# Redesigning a nanobody against a Nostoc abortive infection protein-like domain

The target is an abortive infection protein-like C-terminal domain-containing protein from an unclassified Nostoc.

Target sequence: MSNSKFTLATAKILRSLYEVSALNSKGQFCNGWQYRCRNLVSELAYFSEVEDKVHFVCNLREAKMFCKFSEAAWSIVQGQTDNTYLRENKGVTHGEHIVPISLVQRIAFKMLSEGASDEKIANMLSNLVEIVFITKNEKALLDSSIRNGGYGLKTTMPPGWNQDIFNHDWSNANRYARLEIAGIKLAQATINNSLNSNFTLIS

Starting nanobody, numbered sequentially: DVQLVESGGGVVQPGGSLRLSCVASGYSISGLVMGWYRQAPGKEREKVAHISRVGTLDYADSAKGRFTISRDESKNTVYLQMNSLRPEDTAAYYCRAADSDKDAIYWGQGTLVTVSS

All structures and binding outcomes here are predictions from computer-modelled interfaces, and none has been measured.

1. The first mutant, V33->I/L57->I/R96->G/S100->D, is expected to be a weaker binder than the starting nanobody. Originally, V33 in CDR1 rests against the target's E114 and G115, and L57 in CDR2 grazes its G27. In CDR3, R96 and S100 hydrogen bond to the target backbone at E114 and G115, respectively. The mutant cannot be placed reliably on the target, so its contacts are unknown. Glycine cannot stand in for an arginine side chain, but any of the four replacements could be responsible. The start remains the working design.

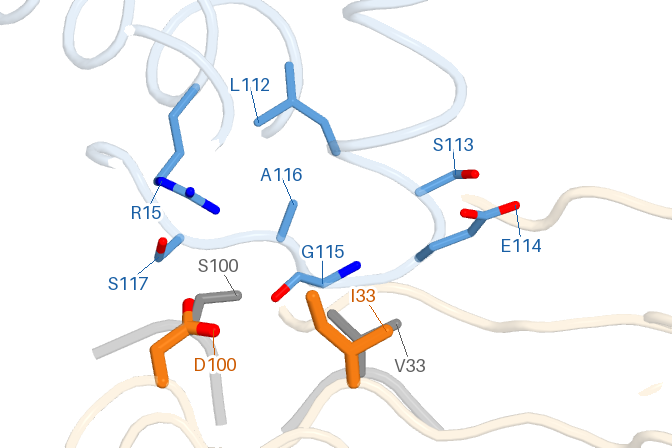
S100->D and V33->I overlaid on the earlier pose near target R15 and L112 to S117, with old side chains in gray, new ones in orange and target residues in blue. Here and below, any dashes link polar atoms that lie close in one sampled model; the discussion ignores those that don't recur across predictions.

2. V54->K, in CDR2, gives a poorer predicted binder. The valine lies against E19 on a target helix, so lysine might seem a natural partner for that acid. Yet no dependable pose emerges, and the contacts do not explain why. A nearby opposite charge is not enough in this sequence, and V54 stays.

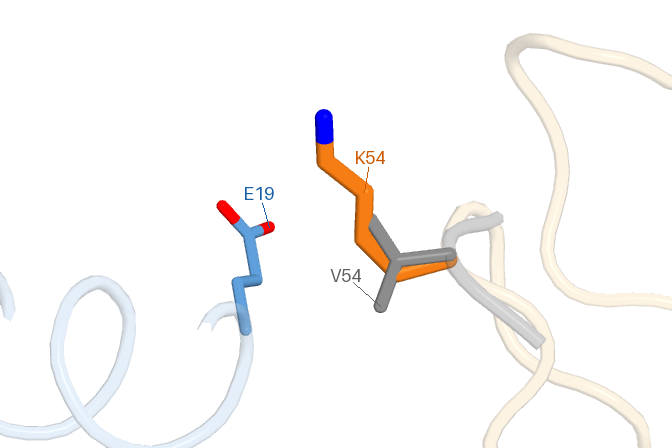
V54->K beside the target's E19.

3. With H50->Y, the nanobody is expected to be a weaker binder. H50 in CDR2 sits against the target's S113 and E114, at the end of a helix. The tyrosine version has no clear docking position. Its larger ring may fit poorly where histidine lies close to the helix, and the working design keeps H50.

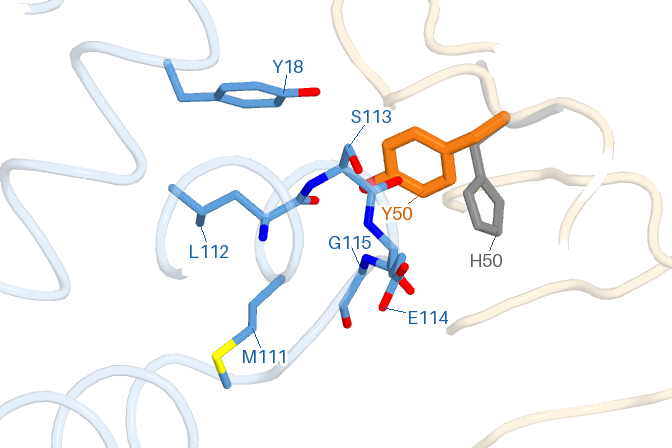
H50->Y overlaid on the earlier pose, near target Y18 and M111 to G115.

4. S100->T also makes a poorer predicted binder. The serine hydrogen bonds to the backbone of target G115. Threonine retains a hydroxyl but adds a methyl branch, which could make that bond harder to arrange. The mutant's placement is too uncertain to check this, and serine stays.

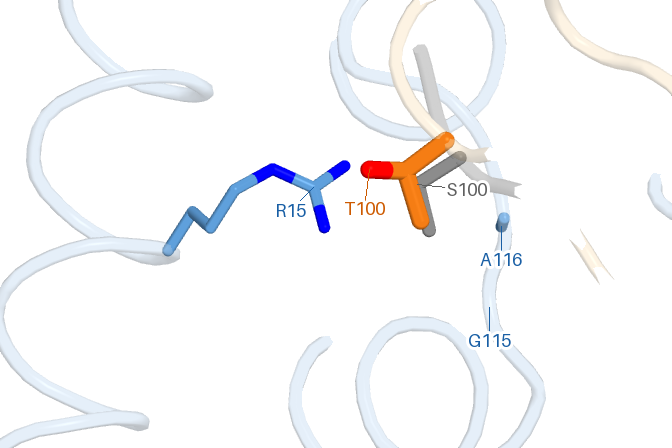
S100->T with the target's R15, G115 and A116.

5. The G55->P mutant is expected to be a weaker binder. G55 in CDR2 only brushes the target's L23, so there is little direct contact to lose, yet the mutant finds no convincing pose. Glycine allows backbone angles that proline forbids, so a change in loop shape is a plausible cause. G55 is retained.

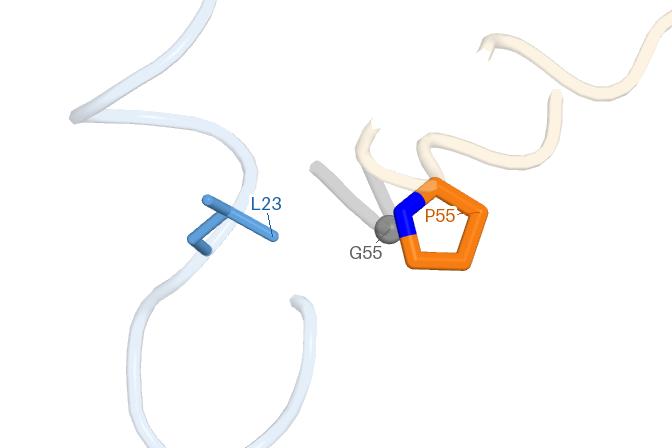
G55->P next to the target's L23.

6. Replacing V33 alone, as V33->L, yields a poorer predicted binder. Leucine is longer than valine and equally unable to hydrogen bond through its side chain. With no trustworthy model of the mutant, its fit against the target's E114 and G115 is unknown. Extra aliphatic bulk appears not to help here, and the working design is unchanged.

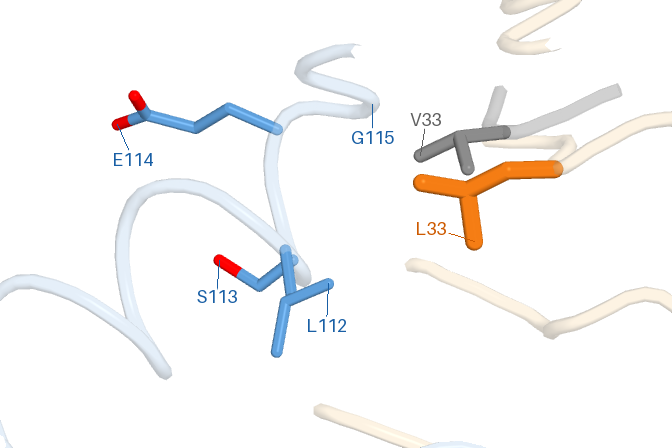
V33->L facing target residues L112 to G115.

7. T56->D is expected to make the nanobody a weaker binder. T56 in CDR2 nestles against the target's aromatic Y18 and F29, while the aspartate mutant has no well-defined pose. A carboxylate is costly to pull out of water and probably suits this partly nonpolar patch badly. The replacement is dropped.

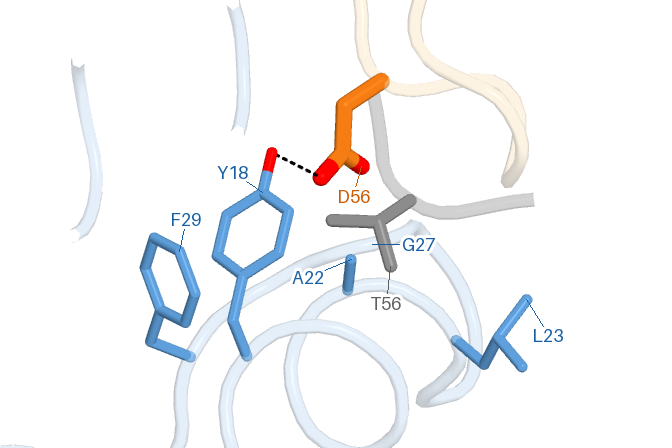
T56->D among the target's Y18, L23 and F29.

8. The S100->G mutant is a poorer predicted binder. Glycine removes the side chain from a residue that hydrogen bonds to target G115, and it can also loosen CDR3. Either effect could matter, but the modelled binding position is too doubtful to say. S100 stays in the working design.

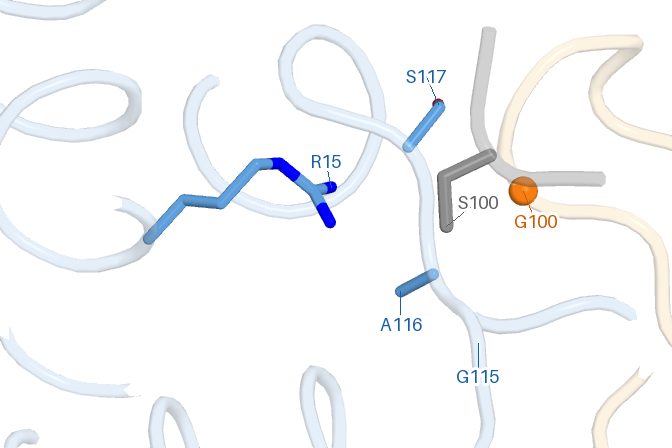
S100->G near the target's R15 and G115 to S117.

9. D103->N, in CDR3, leaves a nanobody that is expected to be a weaker binder. D103 lies against the target's S117 and K120, with a hydrogen bond to the serine and a salt bridge to the lysine. Asparagine has nearly the same shape but no charge. Although the mutant cannot be positioned with confidence, losing the salt bridge is a likely explanation. D103 is kept.

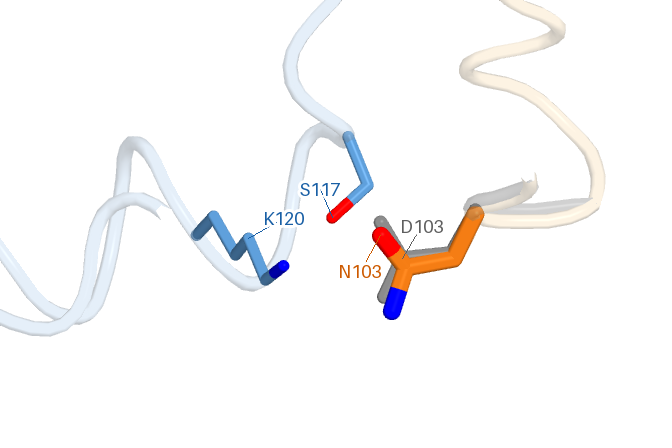
D103->N overlaid on the earlier pose, beside target S117 and K120.

10. The combination V33->Y/R53->I/S100->H/I105->V is a better predicted binder. Y33 still touches target G115, as valine did, and now hydrogen bonds to R15 and E19 on another helix. H100 gives up the serine's bond to G115 and leans on R15. In CDR2, I53 only skims E19, where arginine made a salt bridge, and position 105 in CDR3 makes no consistent contact before or after. The framework's K47 also no longer sits close to the like-charged target K110. The tyrosine's new bonds are an appealing explanation, but the gain belongs to the whole set. All four replacements enter the working design.

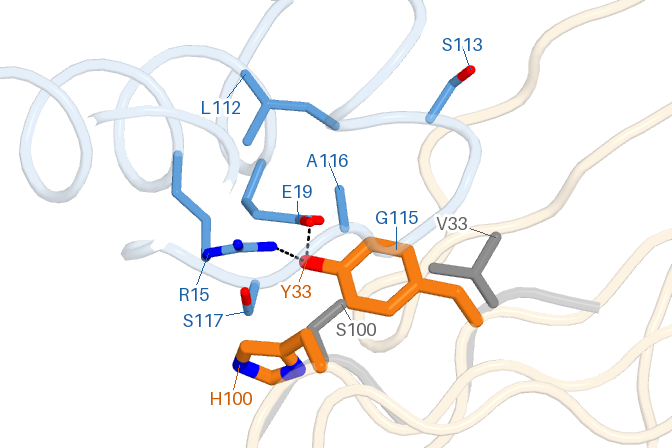
V33->Y and S100->H with the target's R15, E19 and G115.

11. Y33->E produces a much poorer predicted binder. The tyrosine bonds to both R15 and E19 of the target while resting on G115, and the glutamate mutant has no credible pose. An acid might pair with R15, but it would also approach the negative E19 and would lack the ring's packing surface. Y33 stays.

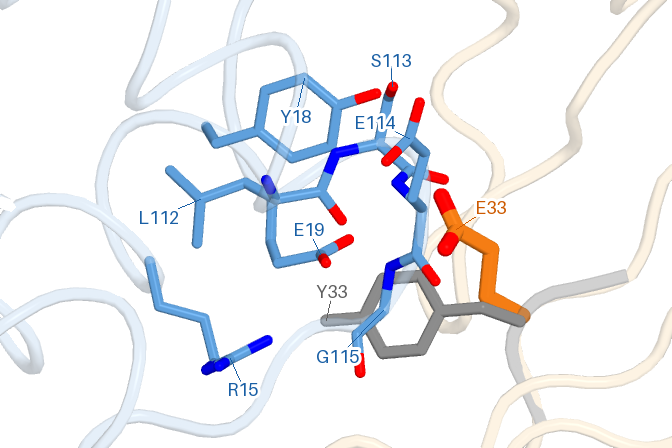
Y33->E overlaid on the earlier pose, near target R15, E19 and G115.

12. Y33->Q is likewise expected to be a far weaker binder, and its position on the target is unresolved. Glutamine is neutral and can both donate and accept hydrogen bonds, so charge repulsion cannot be the whole story at this site. Tyrosine's reach and rigid ring probably matter for spanning target R15, E19 and G115. The working design keeps it.

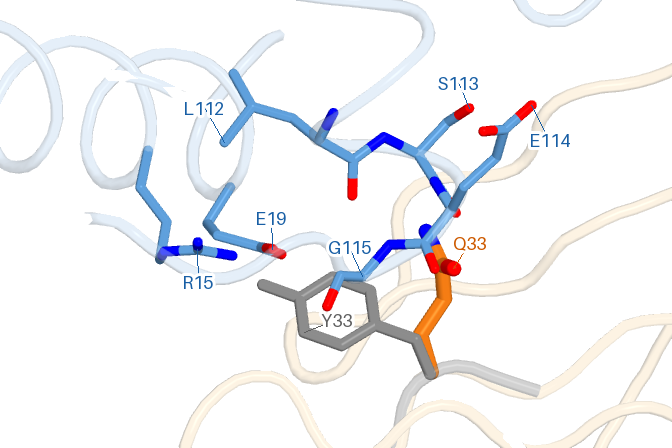
Y33->Q overlaid on the earlier pose, with target R15, E19 and L112 to G115.

13. V54->K, now made in the current working design, gives a much better predicted binder. Lysine lies against the target's E19 just as valine did, with no salt bridge in the model, so the contacts do not account for the size of the gain. The same replacement was unfavorable in mutant 2, when its neighbor was the positive R53 and Y33 was absent. Its effect evidently depends on the surrounding sequence, though which difference matters is unclear. K54 is carried forward.

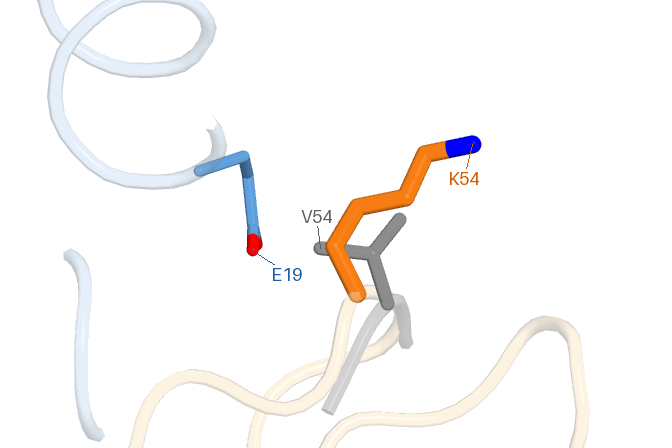
V54->K shown with the target's E19.

14. The mutant K54->H/L57->Y/R96->W/H100->L is expected to be a much weaker binder. In the working design, K54 contacts target E19, L57 lightly touches L23 and G27, R96 lies along E114 and bonds to its backbone, and H100 rests on R15. The mutant has no reliable pose to compare. Trading a flexible, charged arginine for a bulky tryptophan could be disruptive, but the four replacements cannot be separated. None is adopted.

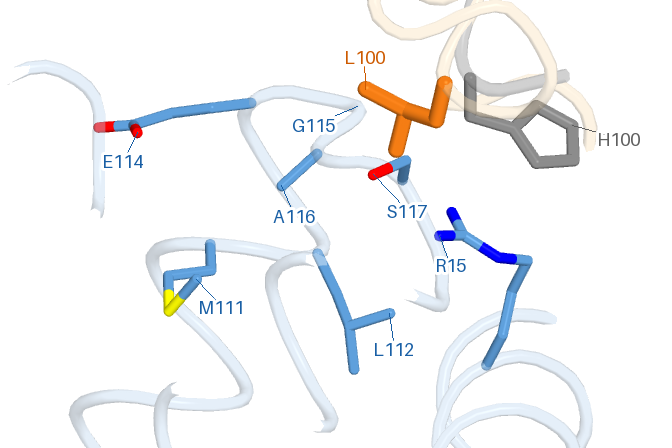
H100->L overlaid on the earlier pose, near target R15 and E114 to S117.

15. With T56->I, the nanobody is expected to be a stronger binder. By this stage, T56 hydrogen bonds to the backbone of target Y18 and sits against Y18 and L23. Isoleucine gives up that bond and fits against Y18, E19 and S21, while the backbone of nearby K54 gains a hydrogen bond to E19. Together with the aspartate in mutant 7, this suggests that nonpolar packing suits the site, perhaps by seating CDR2 more snugly. I56 joins the working design.

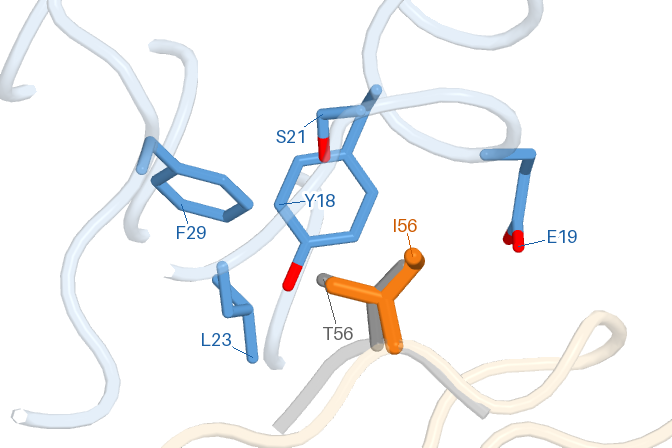
T56->I among the target's Y18, E19, S21 and L23.

16. K54->G is about as good a predicted binder as the working design. Glycine preserves the backbone hydrogen bond to target E19 but loses the lysine's packing there, and the nanobody's H50 no longer packs against target S113. Lysine's charge and length therefore seem dispensable, at least with I56 present. The gain in mutant 13 may have owed something to removing the branched valine. With no clear advantage for glycine, K54 stays.

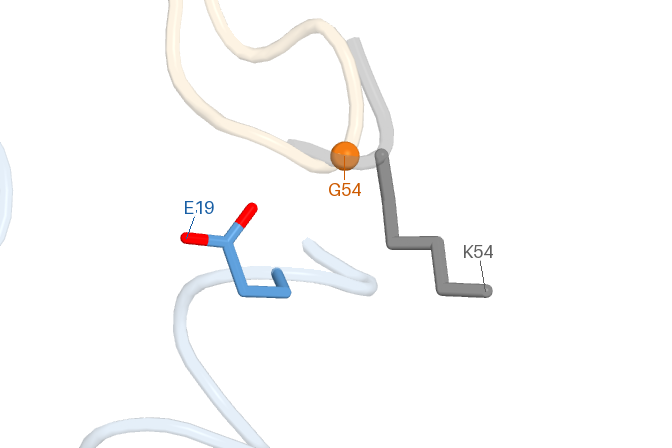
K54->G alongside the target's E19.

17. Y33->N makes a far poorer predicted binder. The tyrosine now lies against target E19 and G115 and hydrogen bonds to R15 and E19, whereas the asparagine mutant cannot be docked with any certainty. Asparagine is even shorter than glutamine and probably cannot span these residues. Y33 is retained.

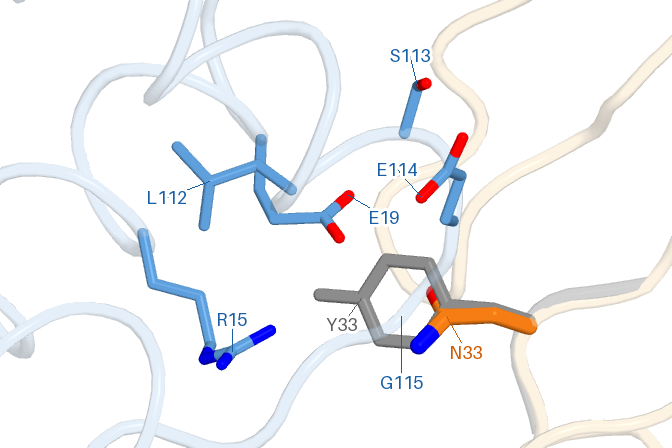
Y33->N overlaid on the earlier pose, facing target R15, E19 and G115.

The best design overall is mutant 15, which carries V33->Y/R53->I/V54->K/T56->I/S100->H/I105->V. It is expected to be a much stronger binder than the starting nanobody, although confidence in its modelled interface is only moderate.

Final nanobody: DVQLVESGGGVVQPGGSLRLSCVASGYSISGLYMGWYRQAPGKEREKVAHISIKGILDYADSAKGRFTISRDESKNTVYLQMNSLRPEDTAAYYCRAADHDKDAVYWGQGTLVTVSS

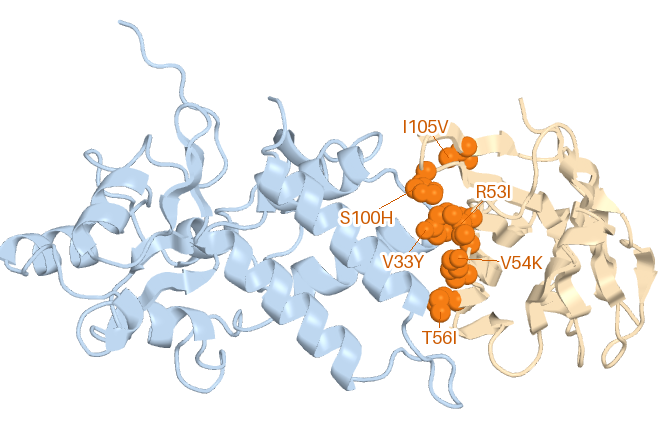
The whole final complex, with the target in pale blue, the nanobody in pale orange and side chains that differ from the start as orange spheres.

The predictions favor a binder that spans two parts of this target: the helix bearing R15, Y18 and E19, and the stretch from S113 to K120. Tyrosine at nanobody position 33 links them, with a ring for packing and a hydroxyl for hydrogen bonding. Along the helix, CDR2 offers a nonpolar I56 to target Y18 and surrounds E19 with packing from I53 and hydrogen bonds from S52 and the backbone at position 54. Lysine and glycine serve about equally well at 54 in this setting. H100 rests against target R15, though its contribution was never isolated.

Along the second stretch, the favored design keeps its original partners. The polar H50 and D58 hydrogen bond to target S113, R96 bonds to the backbone of E114, the small A98 sits against G115, and the acidic D103 pairs with K120.

The predictions argue against trading Y33 for a smaller polar or acidic side chain. In the starting sequence, they also disfavor leucine at 33, tyrosine at 50, proline at 55, aspartate at 56, threonine or glycine at 100, and a neutral amide at 103. Such verdicts can shift as neighboring residues change, as lysine at 54 shows, so a rejected replacement can be worth revisiting once the interface around it is different.